A tryptophan, one helical turn from a tyrosine, stood out at the binding site of the target, an SDR family oxidoreductase from Streptomycetaceae. Around this aromatic pair lay loops rich in small and aliphatic residues, several arginines, and a further hydrophobic surface of methionine, leucines and phenylalanines. All structures and changes in binding described here were predicted by computation, and none was measured.

The target sequence was: MWYSVQRTLSESLGDLNPVAVVTGASRGLGNSLGHAFQERGFTAVGAARSTSPCAGSALEHYSSLDVGDEQAVQSFADQVVDRFGRIDVWVNNAAVVDIFGVADGSSERWSQLISVNVLGVVHGCQAFARHVRGRPGPGVLVNLTAGSAKGARRGWGGYAATKAAVERITEAVAAEEQPAGLTAFSFSPGAMDTDMQRSLCDLPSDVFPDVHLFRERAGRGEIPSPGSVAGKLVEQAIEKLRADSGRVPL

The starting design, a 63-residue minibinder with three helices, was: VSLPKNNEPFSDAEQAVAEAVLEYVHEYGTDEDEEDAVRLVEAYREGDEEGFREALSRLLARL

Predicted starting complex, target first:
């Protein structure tokens, strides 16, 4: 088996379970990531701007956090360490989407994309890198990107630019922090039909009359299997965490 | 991804579906889907309930 709590029957201290932080965890992929970590024996700590996660969330630990606020991110990281002993994986998933032509977007819309999608990632990288430097053992940092980091479609230029910036930031952090035992990589989630179909089941029928057809599909087990994007990311993070834990320093 | 925080008039379910649909349009959308995605985001930012639901319904009908 995987990270079972039962693997250490005589040891049930919080610092014996690996700890994962996931930003943007109130709903969507971030919430699914938190659940996927928990299923694999992690203490998962979700964070997002909302005061609570979405209805139906099974996240055991959640904090309100604006990733655009540098001091808030550092304080959040310190609180997780105080409570659970360490952080082993940090996932920068928080991002906002906005769609407008480059020539048509206001400075406010541009600034909002940059503040959350770029600086929010930087703040997470800083907090986690400082933590990994200050304690023994490896750490894994995952930054969510998108396929559009390689090129942009009409209207997606601002969003794509922020994801390209995240890829460059991830490369830099990986090179800079490898000596401290931090492995950093970017992850492009692609389309996530699984979360969309489940969310369709929650839509009000009086607003979306055809929602019952999608609910019937969900009821027949037509929702995609647990091989979802969240599971793929979590397995990659676990693989890298295990590989680094077994390495002998030069 | 998420839409910017908007406490009203949109429910958590409406926001979650819109976010999922926008991710799908980003990866696989047609030109028609892109036009509706722009309208969806603009309606969301303006608090335009009718415009948001119309755009989202058109996108959902093509899934």
């Amino acid at each position: 088996m995987w990270y079972s709590v039962q693997r250490t029957l005589s040891e049930s201290l919080g610092d014996l379970n690996p700890v994962a932080v996931v930003t943007g965890a109130s709903r969507g992929l971030g919430n699914s990531l938190g659940h996927a970590f928990q299923e694999r024996g992690f203490t998962a700590v979700g964070a997002a701007r909302s005061t609570s996660p979405c209805a139906g969330s099974a996240l055991e630990h959640y904090s309100s956090l604006d990733v655009g606020d540098e001091q808030a991110v550092q304080s959040f990281a310190d609180q997780v360490v105080d409570r659970f002993g360490r952080i082993d994986v940090w996932v920068n998933n928080a991002a906002v989407v906005d769609i407008f032509g480059v020539a048509d977007g206001s400075s406010e819309r541009w600034s909002q994309l940059i503040s959350v999608n770029v600086l929010g990632v930087v703040h997470g990288c800083q907090a986690f890198a400082r933590h990994v430097r200050g304690r023994p053992g490896p750490g894994v940092l995952v930054n969510l990107t998108a396929g559009s980091a390689k090129g942009a479609r009409r209207g997606w230029g601002g969003y794509a630019a922020t994801k390209a910036a995240v890829e460059r930031i991830t490369e830099a952090v990986a090179a800079e922090e490898q000596p401290a035992g931090l492995t950093a990589f970017s992850f492009s989630p692609g389309a996530m039909d699984t979360d969309m179909q489940r969310s369709l089941c929650d839509l009000p029928s009086d607003v979306f009359p055809d929602v019952h057809l999608f609910r019937e599909r969900a009821g027949r087990g037509e929702i995609p299997s647990p091989g979802s994007v969240a599971g793929k990311l979590v397995e990659q993070a676990i693989e890298k965490l295990r590989a680094d834990s077994g390495r002998v320093p030069l | 991804v998420s839409l910017p925080k908007n406490n009203e008039p949109f429910s958590d379910a409406e926001q979650a579906v819109a976010e999922a649909v926008l991710e799908y349009v980003h990866e696989y959308g047609t030109d028609e889907d892109e036009e509706d995605a722009v309208r969806l985001v603009e309606a969301y930012r303006e608090g335009d309930e009718e415009g948001f639901r119309e755009a989202l319904s058109r996108l959902l009908a093509r899934l």

At the outset, the binder's N-terminal loop ran alongside target A95 and V97, to which binder S2 made backbone hydrogen bonds. Helix 1 extended from target L200 and L203 to the aromatic pair, W156 and Y159. Helix 2 faced target D98, I99, R109 and R153, and helix 3 rested on target V207 and F208. Each candidate was made from, and compared with, the best design up to that point, called the template. All mutations were in the binder.

The first candidate carried A16M in helix 1, where the alanine only grazed target R27 and S199. Predicted binding was essentially unchanged, and the starting design remained the template. The methionine reached target R27 and D195, while binder V38 gained a contact with target I99 and binder A13 lost one with target D202. A nonpolar side chain laid against charged residues probably had little to contribute.

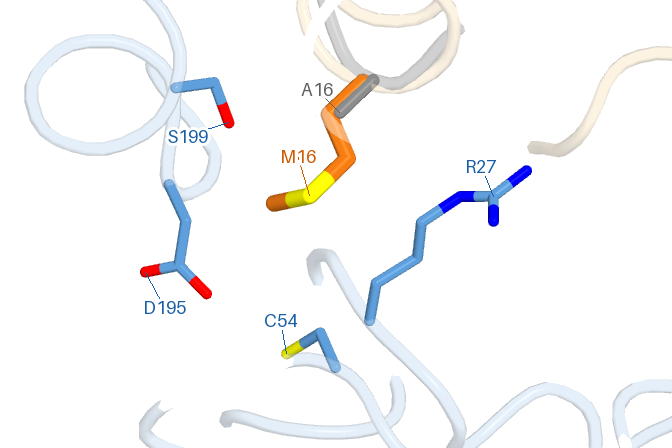
Binder mutation A16M near target R27, D195 and S199, with the old side chain in gray, the new one in orange and target residues in blue. Dashes in these pictures mark polar contacts in a single prediction; the discussion ignores those that don't recur across predictions.

H26W altered the far end of helix 1. There the histidine had hydrogen-bonded to target S148 and lain against target S148, W156 and Y159, with its backbone bonded to target R153. This candidate outperformed the template in silico and replaced it. The tryptophan gave up the bond to S148, but kept the aromatic contacts and the backbone bond and also reached target A146 and A160. Nearby, binder L22 met target V97, and binder V25 met target W156. The larger indole ring likely filled this mostly nonpolar pocket well enough to outweigh the lost hydrogen bond.

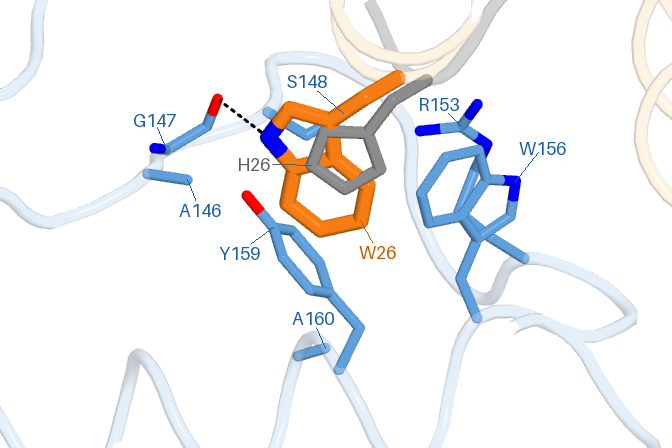
Binder mutation H26W among target A146, S148, R153, W156, Y159 and A160.

The adjacent binder glutamate, which rested on target G190 and A191, was changed by E27L. The modelled interface neither improved nor deteriorated, so the mutation was not kept. Leucine retained only the G190 contact, and elsewhere binder K5 came against target R49. The glutamate had formed no salt bridge, which may be why its charge was dispensable.

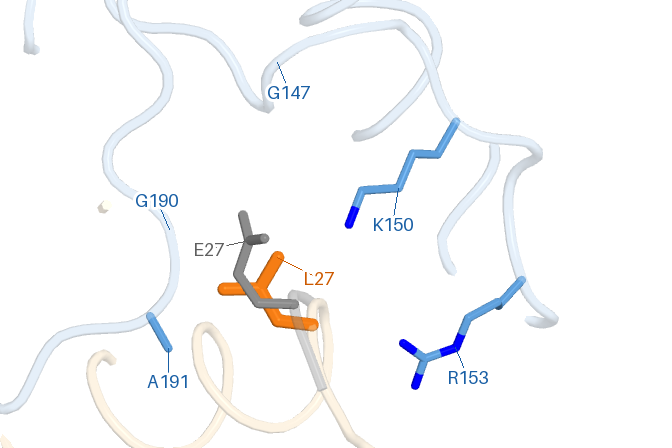
Binder mutation E27L with target K150, R153, G190 and A191.

E23Q removed the charge from a helix 1 glutamate in marginal contact with target T194. The candidate performed about as well as the template in silico and was set aside. The glutamine formed a hydrogen bond to the backbone of target G190, while binder L22 lost its contact with target V97. A new hydrogen bond often merely replaces one to water, which could explain the lack of benefit.

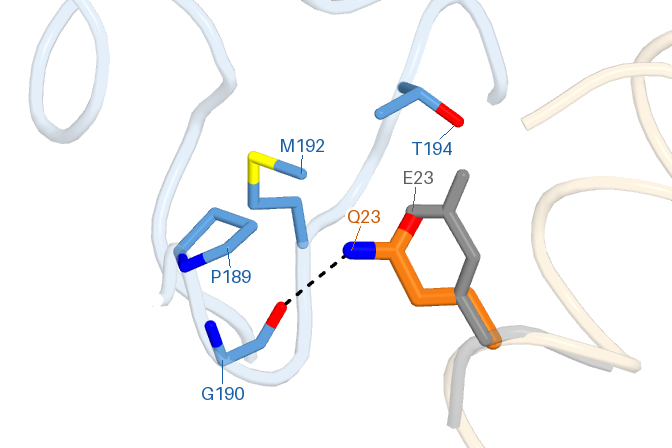
Binder mutation E23Q beside target P189, G190, M192 and T194.

In helix 2, E42D shortened an acidic side chain that formed a salt bridge with target R109. This left predicted binding unchanged, and the template kept its glutamate. Aspartate made the same salt bridge, and new contacts appeared from binder E35 to target R154 and from binder R45 to target Q112. The long, flexible target arginine could apparently pair with either acid.

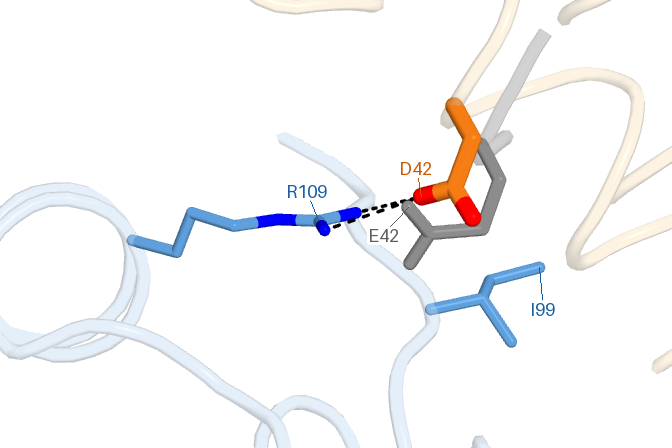
Binder mutation E42D with target I99 and R109.

L3P replaced a leucine of the N-terminal loop that leaned on target V97. The candidate underperformed severely in silico and was discarded. It could not be placed reliably on the target, so its contacts were unknown. Proline restricts the backbone and lacks an amide hydrogen, and it may have distorted the stretch in which binder S2 paired with target A95 and V97.

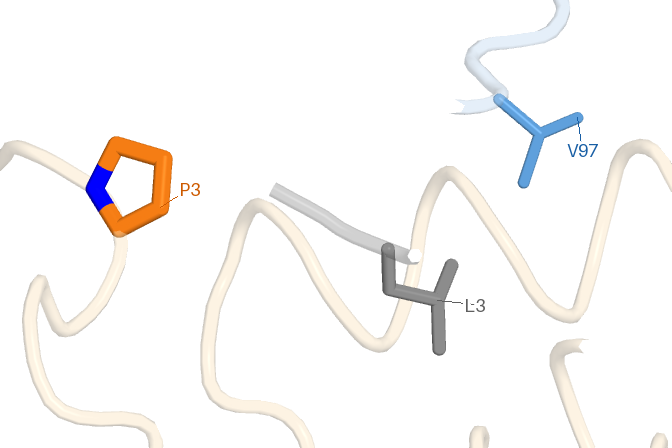
Binder mutation L3P near target V97, with the variant superimposed on the template's pose.

In the same loop, V1M exchanged the terminal valine, which contacted target A95, V97 and Y159. The modelled interface improved, and the mutation joined H26W in the template. Methionine kept V97 and Y159, left A95 and extended to target W156, while the contact between binder L22 and target V97 disappeared. The longer, more pliable side chain probably fitted better against the aromatic pair, on which binder W26 also lay.

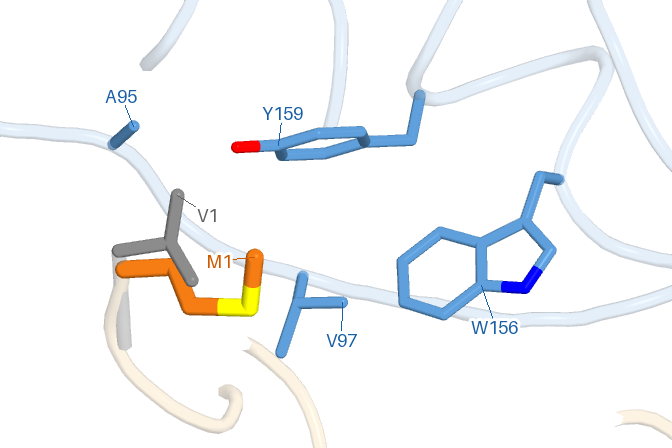
Binder mutation V1M among target A95, V97, W156 and Y159.

One candidate combined V25D in helix 1 with A61I in helix 3. The valine had lain against target W156, whereas the alanine had no persistent target contact. Predicted binding was greatly reduced, and neither mutation was retained. No dependable model of the complex emerged. Placing a carboxylate against the target tryptophan was a plausible cause, but the effect of the bulkier isoleucine could not be separated from it.

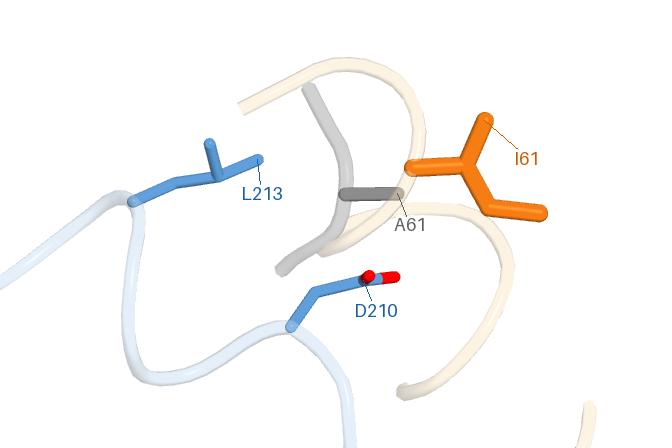
Binder mutation A61I near target D210 and L213, with the variant superimposed on the template's pose.

V41D put an acid in place of the helix 2 valine that sat against target D98 and I99. The result was a far poorer predicted binder, and the template stood. Its position on the target was too uncertain for contacts to be assigned. Aspartate presumably forfeited the nonpolar contact with I99 while bringing a negative charge close to D98.

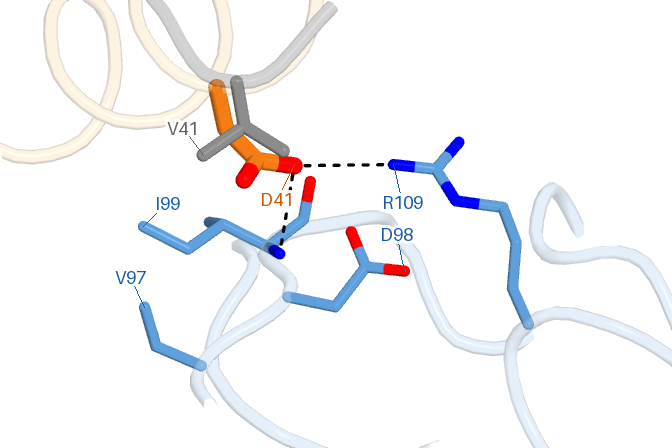
Binder mutation V41D with target V97, D98, I99 and R109.

One turn along, R45E reversed the charge of an arginine that formed a salt bridge with target D98 and also lay against the like-charged target R109. The modelled interface deteriorated sharply, and the arginine was kept. The glutamate paired with R109 but now sat near the negative D98, and binder E42 lost its own salt bridge to R109. A new contact between binder Y24 and target I223 did not compensate. The reversal thus appeared to trade two salt bridges for one, while merely moving the repulsion to another partner.

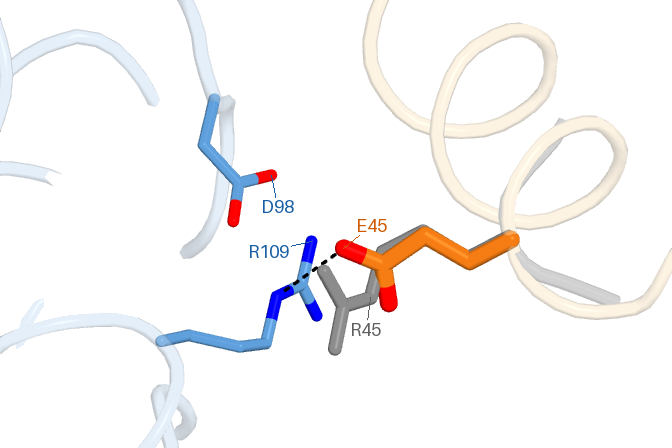
Binder mutation R45E with target D98 and R109.

E19A and W26H were introduced together in helix 1. The glutamate had formed a salt bridge with target R27, and the tryptophan had contacted target A146, W156, Y159 and A160. This candidate underperformed the template by a wide margin in silico and was dropped. Alanine made no lasting contact, and histidine touched only W156 and Y159, although binder S2 gained a hydrogen bond to the backbone of target A95. Given the earlier H26W result, the smaller ring probably explained some of the loss, but the cost of removing the salt bridge was not isolated.

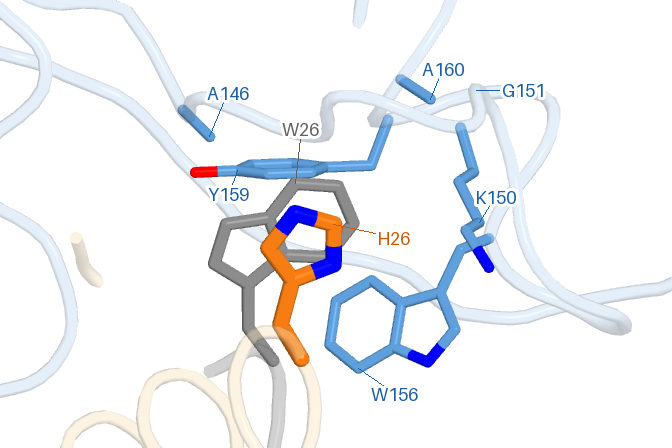
Binder mutation W26H among target A146, W156, Y159 and A160.

In helix 2, E34D was paired with V38R. The glutamate had lain along target R153 and formed a salt bridge with it, while the valine only brushed target I99. Predicted binding was greatly improved, and both mutations entered the template. The aspartate preserved the salt bridge and also contacted and hydrogen-bonded to target W156, while the arginine settled against I99. The shorter acid may have been well placed to engage R153 and W156 at once, and the arginine's aliphatic stem may have covered I99 better than valine did. Neither mutation was tested alone, so the gain could be assigned only to the pair.

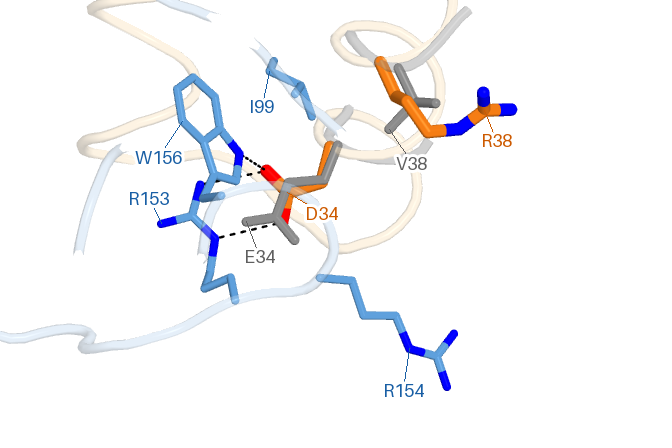
Binder mutations E34D and V38R with target I99, R153, R154 and W156.

Another candidate combined G29W with L60V. The glycine, in the loop after helix 1, had made a backbone hydrogen bond to target K150, and the leucine, in helix 3, had rested on target F214. Together the mutations were expected to hurt binding severely, and both were rejected. The model gave no trustworthy arrangement of the two proteins. Tryptophan may have crowded the turn or disfavored a backbone shape accessible to glycine, and valine may have fallen short of F214, but either or both could have been responsible.

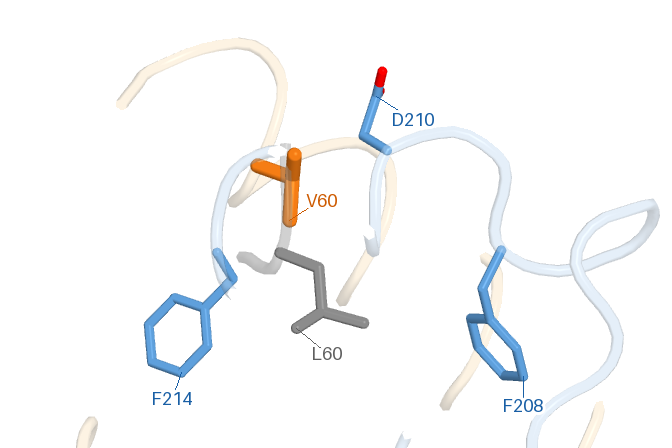
Binder mutation L60V near target F208, D210 and F214, with the variant superimposed on the template's pose.

E27F placed an aromatic ring at the helix 1 position where glutamate still contacted target G190 and A191. It was expected neither to help nor to hurt, and the template was retained. Phenylalanine touched target A146 and G190 but no longer A191. Since glutamate, leucine and phenylalanine fared alike, this position seemed fairly indifferent to side-chain chemistry.

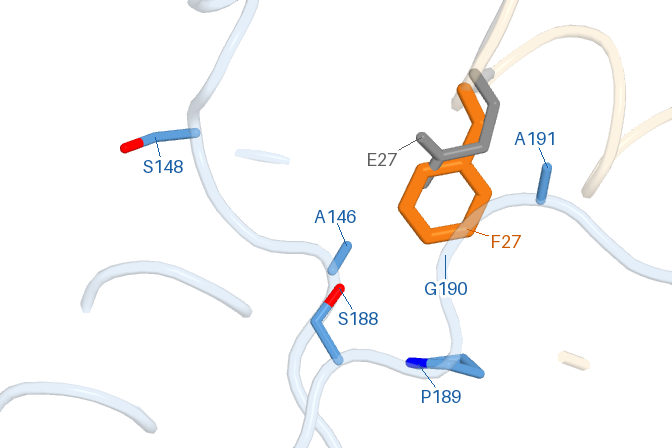
Binder mutation E27F beside target A146, S148, G190 and A191.

L3I substituted an isomer for the N-terminal loop leucine, which in this template made only glancing contact with target V96 and V97. The candidate was a poorer predicted binder and was not adopted. Isoleucine just skimmed V97, and binder P4 came against target V96. These small shifts did not explain the loss. Branching close to the backbone may have altered the loop's preferred shape, an inference consistent with the larger penalty for proline.

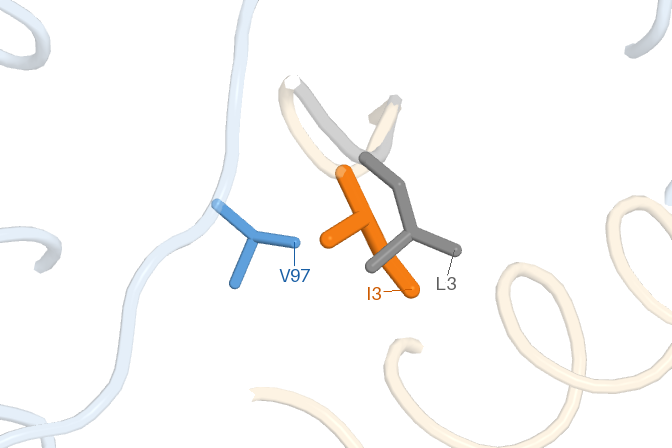
Binder mutation L3I beside target V97.

The best design overall carried V1M, H26W, E34D and V38R. It was a far better predicted binder than the starting design, and its interface was modelled with confidence.

Its sequence was: MSLPKNNEPFSDAEQAVAEAVLEYVWEYGTDEDDEDARRLVEAYREGDEEGFREALSRLLARL

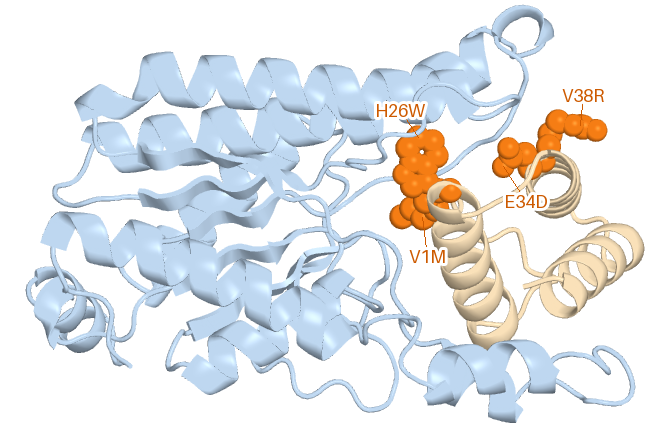
The whole final complex, with the target in pale blue, the binder in pale orange and the side chains that differ from the start as orange spheres.

Taken together, the predictions favored a binder that surrounded target W156 and Y159. This meant a large aromatic side chain at binder position 26 and a long, flexible nonpolar one at position 1, probably supported by a nonpolar residue at 25. Aspartate at 34, linking target R153 and W156, was favored jointly with arginine at 38 over target I99. Along helix 2, the models preferred nonpolar valine to an acid at 41 and a positive residue at 45 opposite target D98, and accepted either acid at 42 opposite target R109. Binder V17, A20, L56 and L60 covered the hydrophobic surface of target M196, L200, L203, F208 and F214, and binder E19 paired with target R27, although their individual contributions were not established.

The predictions argued against acids at binder positions 41 and 45, and against proline or isoleucine at position 3, next to the backbone pairing made by binder S2. The combinations V25D with A61I, E19A with W26H, and G29W with L60V were also strongly disfavored. The substitutions tried at binder positions 16, 23 and 27 were tolerated, but even when they added contacts they did not improve predicted binding.